A binder for this site on the HTH cro/C1-type domain-containing protein from Eubacteriales has to cover a small hydrophobic patch on a helix while accommodating the lysines around it. Burying the aliphatic side chains is favorable, but the neighboring charges must keep their water or find polar partners.

The target sequence was: MGVSNKIKVLLILHNKKTADLAPCLDISVQGVRNKFTRNSFSADDLIKIADFLDCELAFILSDTQRISLALSDLRQDAKKSTDEKE

The starting minibinder, 94 residues long, was: SKEAAEKFLEKFKKVADEIKKGKLSSAKLAYKNENGKIEFSVTIKKAKNKKIAKRRLQAAGAGFLKTIIKENGKDVEFLEEIMEKVVEILDDLD

This is the structural model for those sequences.
Amino acid sequence: MGVSNKIKVLLILHNKKTADLAPCLDISVQGVRNKFTRNSFSADDLIKIADFLDCELAFILSDTQRISLALSDLRQDAKKSTDEKE
Amino acid sequence: SKEAAEKFLEKFKKVADEIKKGKLSSAKLAYKNENGKIEFSVTIKKAKNKKIAKRRLQAAGAGFLKTIIKENGKDVEFLEEIMEKVVEILDDLD
């Protein structure tokens, strides 16, 4: 079962439509459809979707340890402190 | 159980196929555990059009999935198999 189908399951469970991801991802409805067709959801997309659906996105290391991904981890926050192109 | 979930999915698919053909009659769906106890039940009311019928079937699918997850939360392979079948059936409508 792929990432796109897991997103569809989450939408079903939360009584949402695929079009509802458009404002969540700040793209057009056709842009959302393209992501489903191409299986091209990014890590940032998954973080935004998890926040939209009030779900936790995390790596589970053990019963007592996890590393969560949240809106604060979106690419822009991480890159501003390391101006490496200069 | 797998057998009980497959029985629900057979009826779920039959209702989806009827909606695809334009037969928008009411339907009853039930998920019974191994002891015959009903763990989830829904009556899908007759819809005016395919969009409404699909929405009602999707809501029934959501209720079923919530029940399955609650009962079988640690059986990842079983859950993903059932989830995939629900997605396939609903996608085939549109």

All structures and binding outcomes here were predicted from models, and none was measured.

The binder began with two helices against the site. From helix 2, Gln58 and Ala62 lay against target Ile12, while Leu65, Lys66 and Ile69 gathered around target Leu13. From helix 3, Met83 covered target Met1 and Val9, Val87 met target Lys8, and Leu90 reached target Ile12. The binder's Glu80 and Asp91 formed salt bridges with target Lys6 and Lys8, respectively.

When E77K+E80D+E88N was made, the binder was predicted to bind better than the starting design. All three positions lay on helix 3. The shorter Asp80 kept the salt bridge to target Lys6 but gave up glutamate's contact with target Met1. Asn88 grazed target Asn5, and position 77 had no lasting partner before or after. These contacts did not readily explain the gain, but the mutant became the running best.

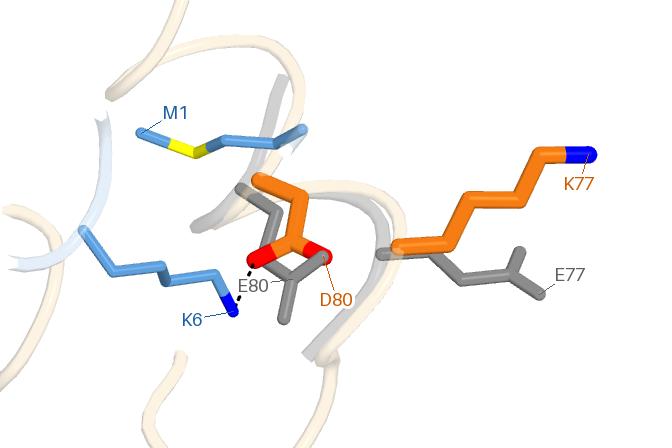
E80D and E77K are shown with target Met1 and Lys6, with old side chains in gray, new ones in orange and target residues in blue. Here and below, any dashes link polar atoms that lie close in one sampled model; the text follows the consensus of the predictions, so the two can differ.

When the binder took on S25G+K28T+K37D+G63R, its predicted engagement was essentially preserved. These positions, spread over loops, strand 1 and helix 2, made no steady contact with the target in either form. Binder Asp91 stopped packing against target Lys8, at no evident cost. The substitutions were not kept.

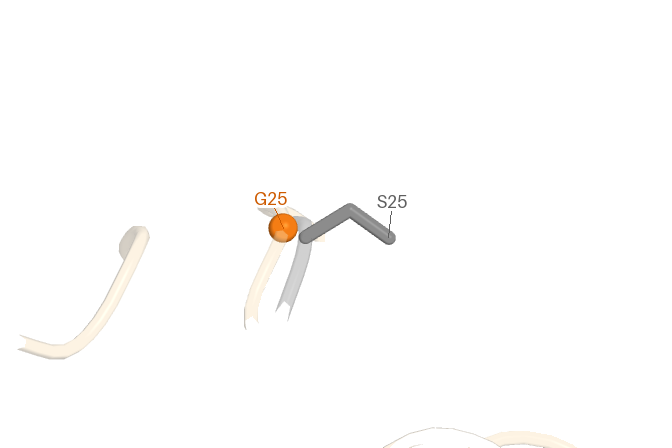
S25G is shown with no target residue near enough to draw.

A62F+L65Q+K66L+L90Y produced far weaker predicted binding, and the complex could not be modelled reliably. Ala62 and Leu90 had both rested on target Ile12, so aromatic rings there may have crowded the interface. The mutant also made position 65 polar and replaced the Lys66 that lay against target Leu13, so no single cause could be assigned.

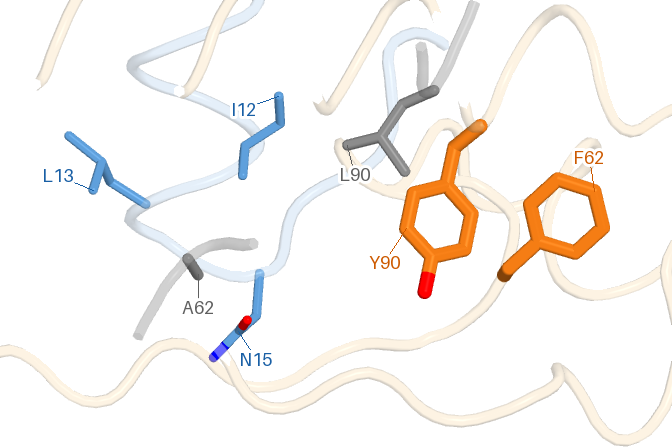
A62F and L90Y are laid onto the earlier design's pose beside target Ile12, Leu13 and Asn15.

With Q58W+M83Q in place, computed binding was weaker than for the running best. Trp58 still covered target Ile12 but lost glutamine's hydrogen bond to the backbone of target Lys16. Gln83 retained methionine's contacts with target Met1 and Val9, although it now offered an amide to nonpolar partners. Either change could plausibly have accounted for the loss.

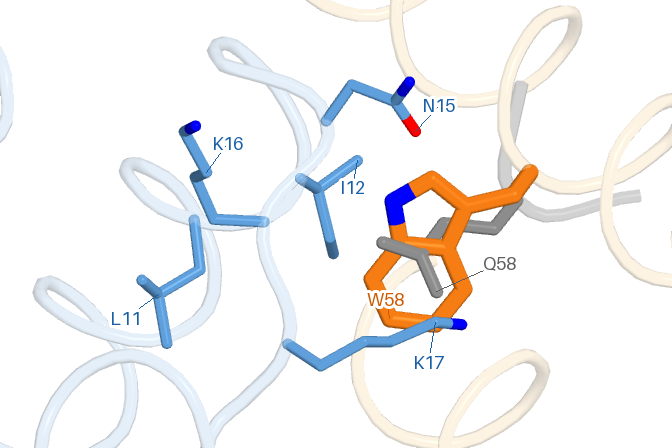
Q58W is shown with target Leu11, Ile12, Asn15, Lys16 and Lys17.

Carrying K66E+D80L, the binder was expected to fall far short of the running best. No dependable bound structure emerged. Leu80 could not replace aspartate's salt bridge to target Lys6, and Glu66 put a shorter, acidic side chain where lysine had leaned on target Leu13. Their separate costs remained unknown.

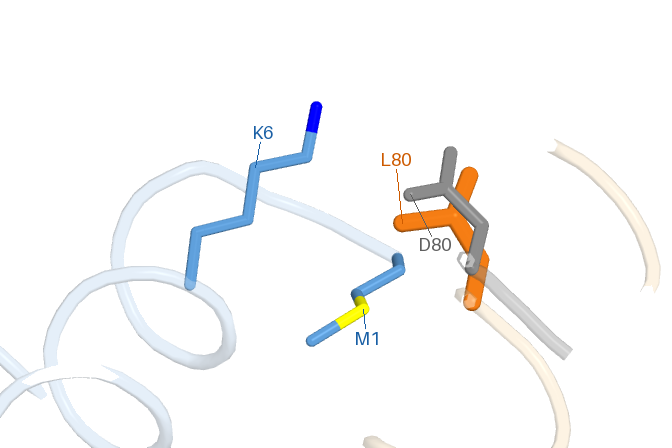
D80L is shown with target Met1 and Lys6.

In terms of predicted binding, Q58D+A62E+E84P was a large step backward. Asp58 lost both the contact with target Ile12 and the backbone hydrogen bond, merely brushing target Lys17. Glu62 brought a charge to the edge of target Ile12 and Leu13 without settling against them. Pro84 did reach target Met1, but proline lacks a backbone NH and may have strained helix 3.

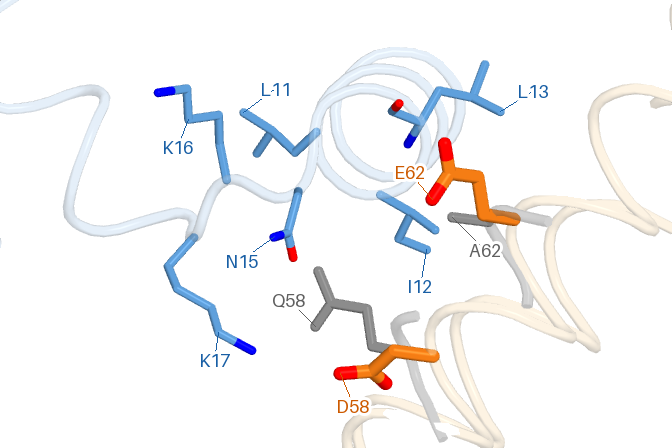
Q58D and A62E are shown with target residues including Ile12, Leu13, Lys16 and Lys17.

Once Q58I+D80L+N88Q+L90Y was introduced, the binder was predicted to bind far worse, and its placement became uncertain. The mutant removed the side chains that hydrogen-bonded to the backbone of target Lys16 and paired with target Lys6. It also enlarged position 90 beside target Ile12. D80L and L90Y had each appeared in an earlier large loss, but never alone.

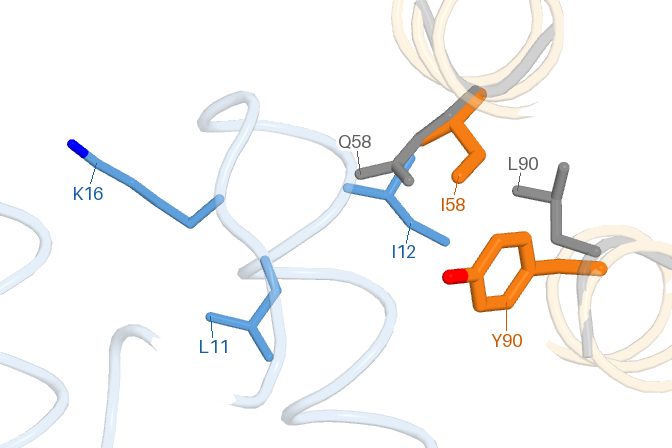
Q58I and L90Y are laid onto the earlier design's pose near target Leu11, Ile12 and Lys16.

On acquiring V87A+N88H, the binder showed impaired engagement in the model. Val87 had fitted against target Lys8 and Val9, whereas alanine only skimmed them and their neighbors. His88 lost the light touch on target Asn5, and binder Met83 came away from target Met1. Alanine was probably too small to fill this part of the interface, though histidine may have contributed.

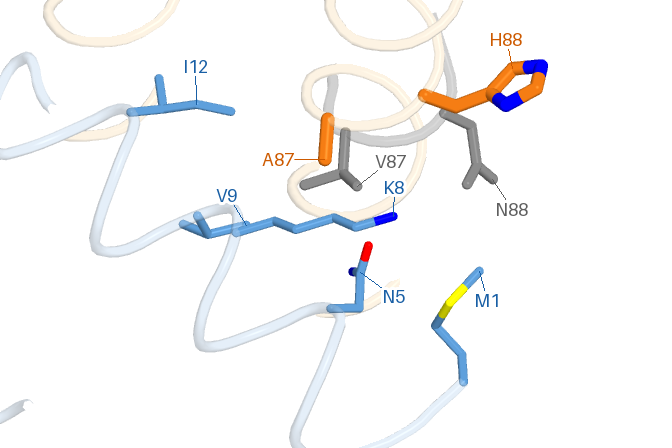
V87A and N88H are shown with target Met1, Asn5, Lys8, Val9 and Ile12.

What A62V+I69V+M83F+L90V produced was much weaker predicted binding, with no trustworthy complex to inspect. Every side chain stayed hydrophobic, which pointed to shape. Positions 69 and 90 were shortened where they had reached target Leu13 and Ile12, position 62 gained a branch, and a rigid ring replaced the flexible methionine over target Met1 and Val9.

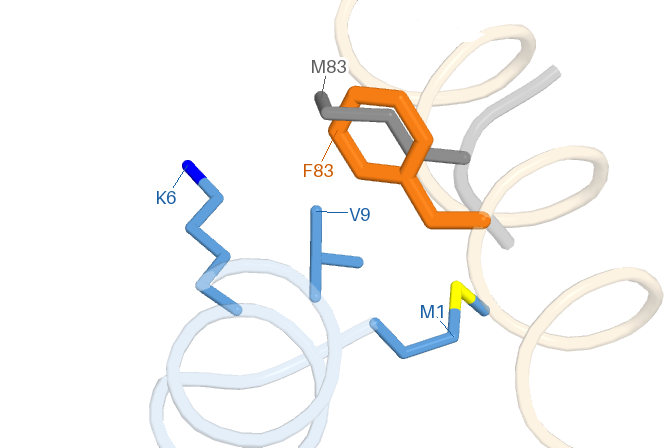
M83F is shown with target Met1, Lys6 and Val9.

With I69V+E84D+D91L in place, modelled binding was far weaker than for the running best. Again the binder could not be placed with confidence. Leu91 removed the charge that had paired with target Lys8, Val69 offered less surface to target Leu13, and Asp84 shortened an acid near target Met1. Which mattered most was unresolved.

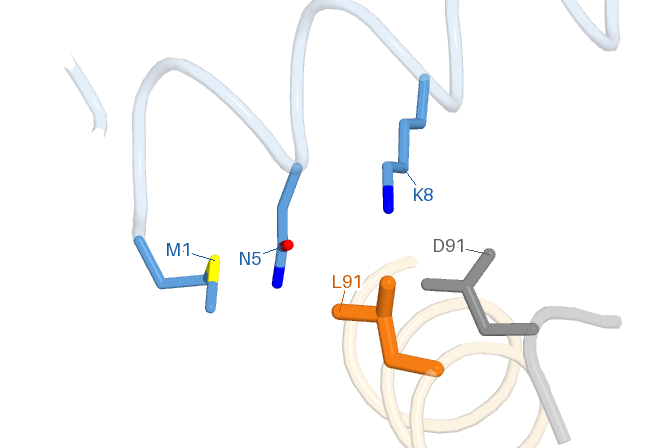
D91L is shown with target Met1, Asn5 and Lys8.

With K51E+E84M+V87R included, the binder was predicted to underperform the running best by a wide margin. Glu51 removed a positive charge near target Lys17 and Met84 settled against target Met1, both reasonable changes chemically. Arg87 hydrogen-bonded to target Asn5 and lay against target Lys8 and Ile12, but brought its positive charge close to that lysine. Repulsion and bulk at position 87 seemed the likeliest explanation.

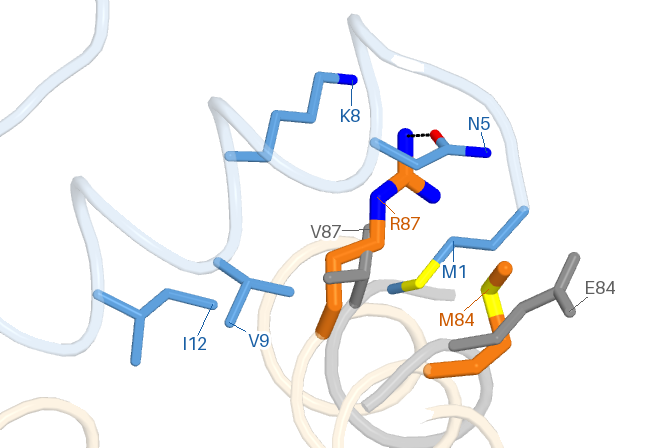
V87R and E84M are shown with target Met1, Asn5, Lys8, Val9 and Ile12.

For computed binding, K51R+A62V was a major setback. Arg51 made no lasting contact with the target. Val62 still met target Ile12, but binder Gln58 and Leu90 both lost their hold on that residue, and the hydrogen bond to the backbone of target Lys16 disappeared. This suggested that even modest extra bulk at position 62 propped the surfaces apart.

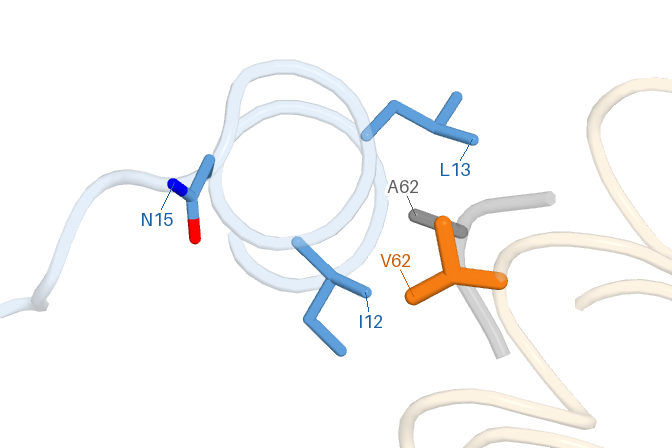
A62V is shown with target Ile12, Leu13 and Asn15.

When G61I+L65Y+K66V was made, the binder was expected to bind worse. On helix 2, Ile61 and Tyr65 turned glancing contacts into real packing against target Ile12 and Leu13, respectively. However, Val66 no longer reached target Leu13, Ala62 lost target Ile12, and Met83 lost target Met1. The larger side chains apparently gained their contacts at the expense of existing ones.

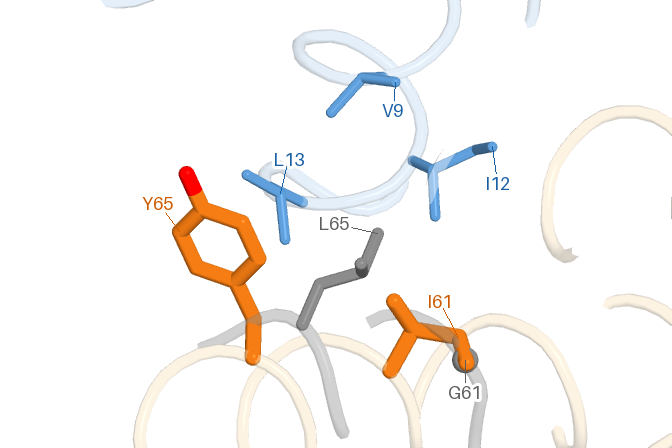
L65Y and G61I are shown with target Val9, Ile12 and Leu13.

When the binder took on R55N+A62G+G73P+V76K, its predicted engagement was enhanced. Asn55 hydrogen-bonded to target Lys17, where arginine had found no partner. Gly62 only grazed target Ile12 and Leu13, and losing the methyl may have let helix 2 sit more comfortably. Pro73, in a loop, made no steady target contact, while Lys76 came near the like charge of target Lys6, which Met83 now also contacted. The credit could not be divided, and all four substitutions entered the running best.

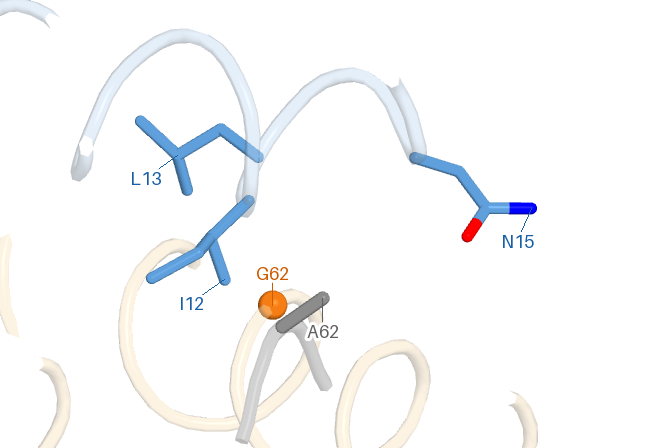
A62G is shown with target Ile12, Leu13 and Asn15.

K66R+E84Q+V87F yielded far weaker computed binding. Arg66 hydrogen-bonded to the backbone of target Leu13, Gln84 stayed peripheral, and Phe87 spread across target Asn5, Lys8 and Ile12, while Asp91 lost its salt bridge to target Lys8. The contacts alone explained so large a loss poorly, although the ring may have been too big for valine's place.

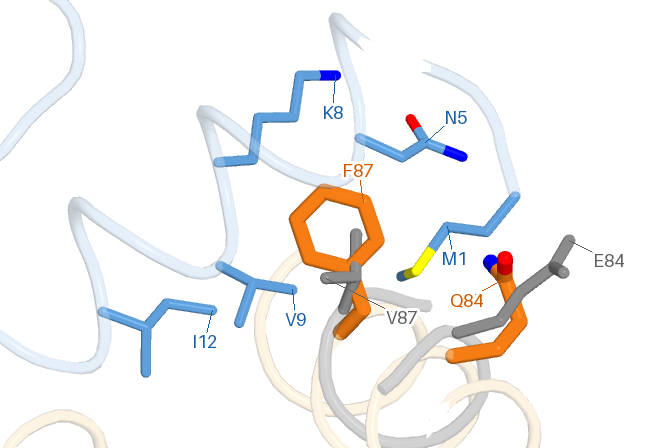
V87F and E84Q are shown with target Met1, Asn5, Lys8, Val9 and Ile12.

With Q58N+G62I+L65A+D80S in place, predicted binding was much weaker than for the running best, and no reliable arrangement was found. Asn58 shortened a side chain that had hydrogen-bonded to both target Lys16 and Lys17, and Ser80 gave up the charge facing target Lys6. Ile62 added bulk beside target Ile12 and Leu13, while Ala65 withdrew hydrophobic surface there. Any of these could have contributed.

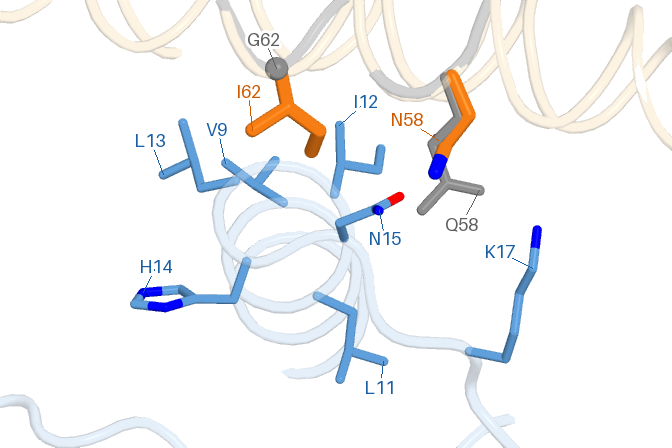
Q58N and G62I are laid onto the earlier design's pose among target residues including Ile12, Leu13 and Lys17.

Carrying E84L+D91A, the binder was predicted to outbind the running best. Glu84 had only brushed target Met1, whereas leucine packed against it, giving the methionine a nonpolar partner. Ala91 surrendered the salt bridge to target Lys8, perhaps cheaply, since exposed ion pairs compete with water. Both substitutions were carried forward.

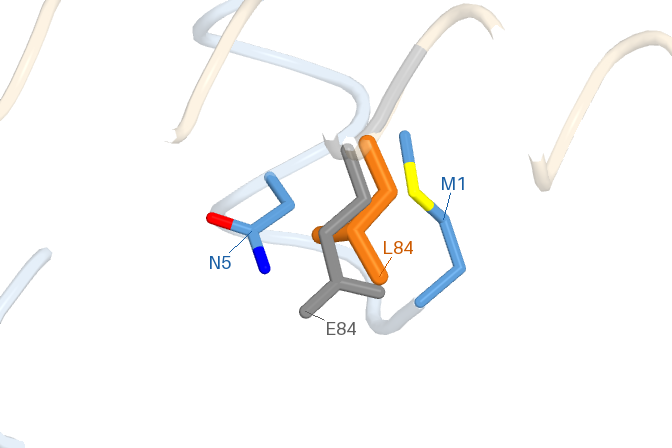
E84L is shown with target Met1 and Asn5.

In terms of predicted binding, K11R+A91D was neither a clear gain nor a clear loss, and it was not kept. Arg11, on binder helix 1, made no steady target contact, and Asp91 restored the salt bridge to target Lys8. That bridge therefore seemed to add little, which pointed to Leu84 as the source of the preceding gain.

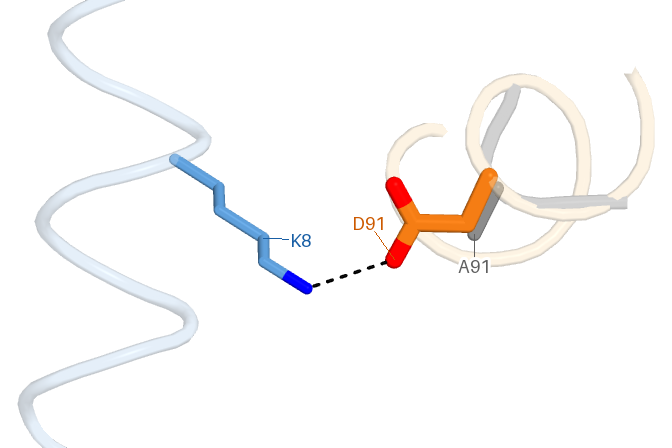
A91D is shown with target Lys8.

The best design overall carried R55N+A62G+G73P+V76K+E77K+E80D+E84L+E88N+D91A. It was predicted to bind far better than the starting design, and its interface was modelled with confidence.

Its sequence was: SKEAAEKFLEKFKKVADEIKKGKLSSAKLAYKNENGKIEFSVTIKKAKNKKIAKNRLQAAGGGFLKTIIKENPKDKKFLDEIMLKVVNILADLD

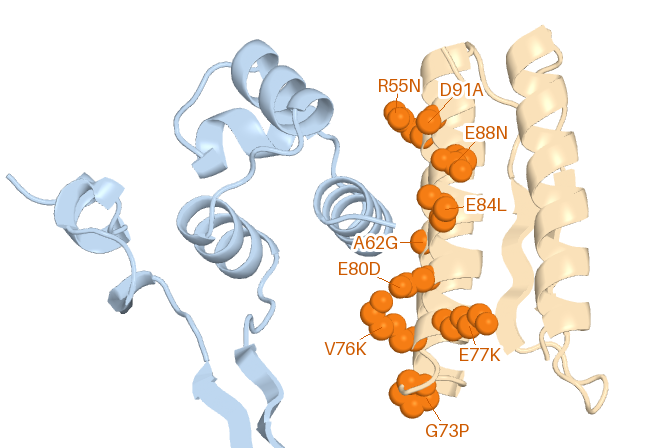
The whole final complex is shown with the target in pale blue, the binder in pale orange and the side chains that differ from the start as orange spheres.

Taken together, the predictions favored a closely fitted, nonaromatic hydrophobic face on the binder: Ile69 and Lys66 against target Leu13, Met83 over target Met1 and Val9, Leu84 on target Met1, Val87 beside target Lys8, and Leu90 on target Ile12. Size appeared especially important at two binder positions. Every mutant with something larger than alanine at 62 fared far worse, and those that replaced Val87 with a smaller, aromatic or positively charged residue all lost ground.

At the rim, the predictions favored well-placed polar groups: Gln58 reaching the backbone of target Lys16, Asn55 and Gln58 meeting target Lys17, and an acid at 80 pairing with target Lys6. An acid at 91 appeared dispensable. They disfavored mutants that added bulk around target Ile12, shortened the aliphatic contacts, put polar groups on the hydrophobic patch, or removed Gln58 or the acid at 80. Because the substitutions always came in groups, each of these preferences remained an inference.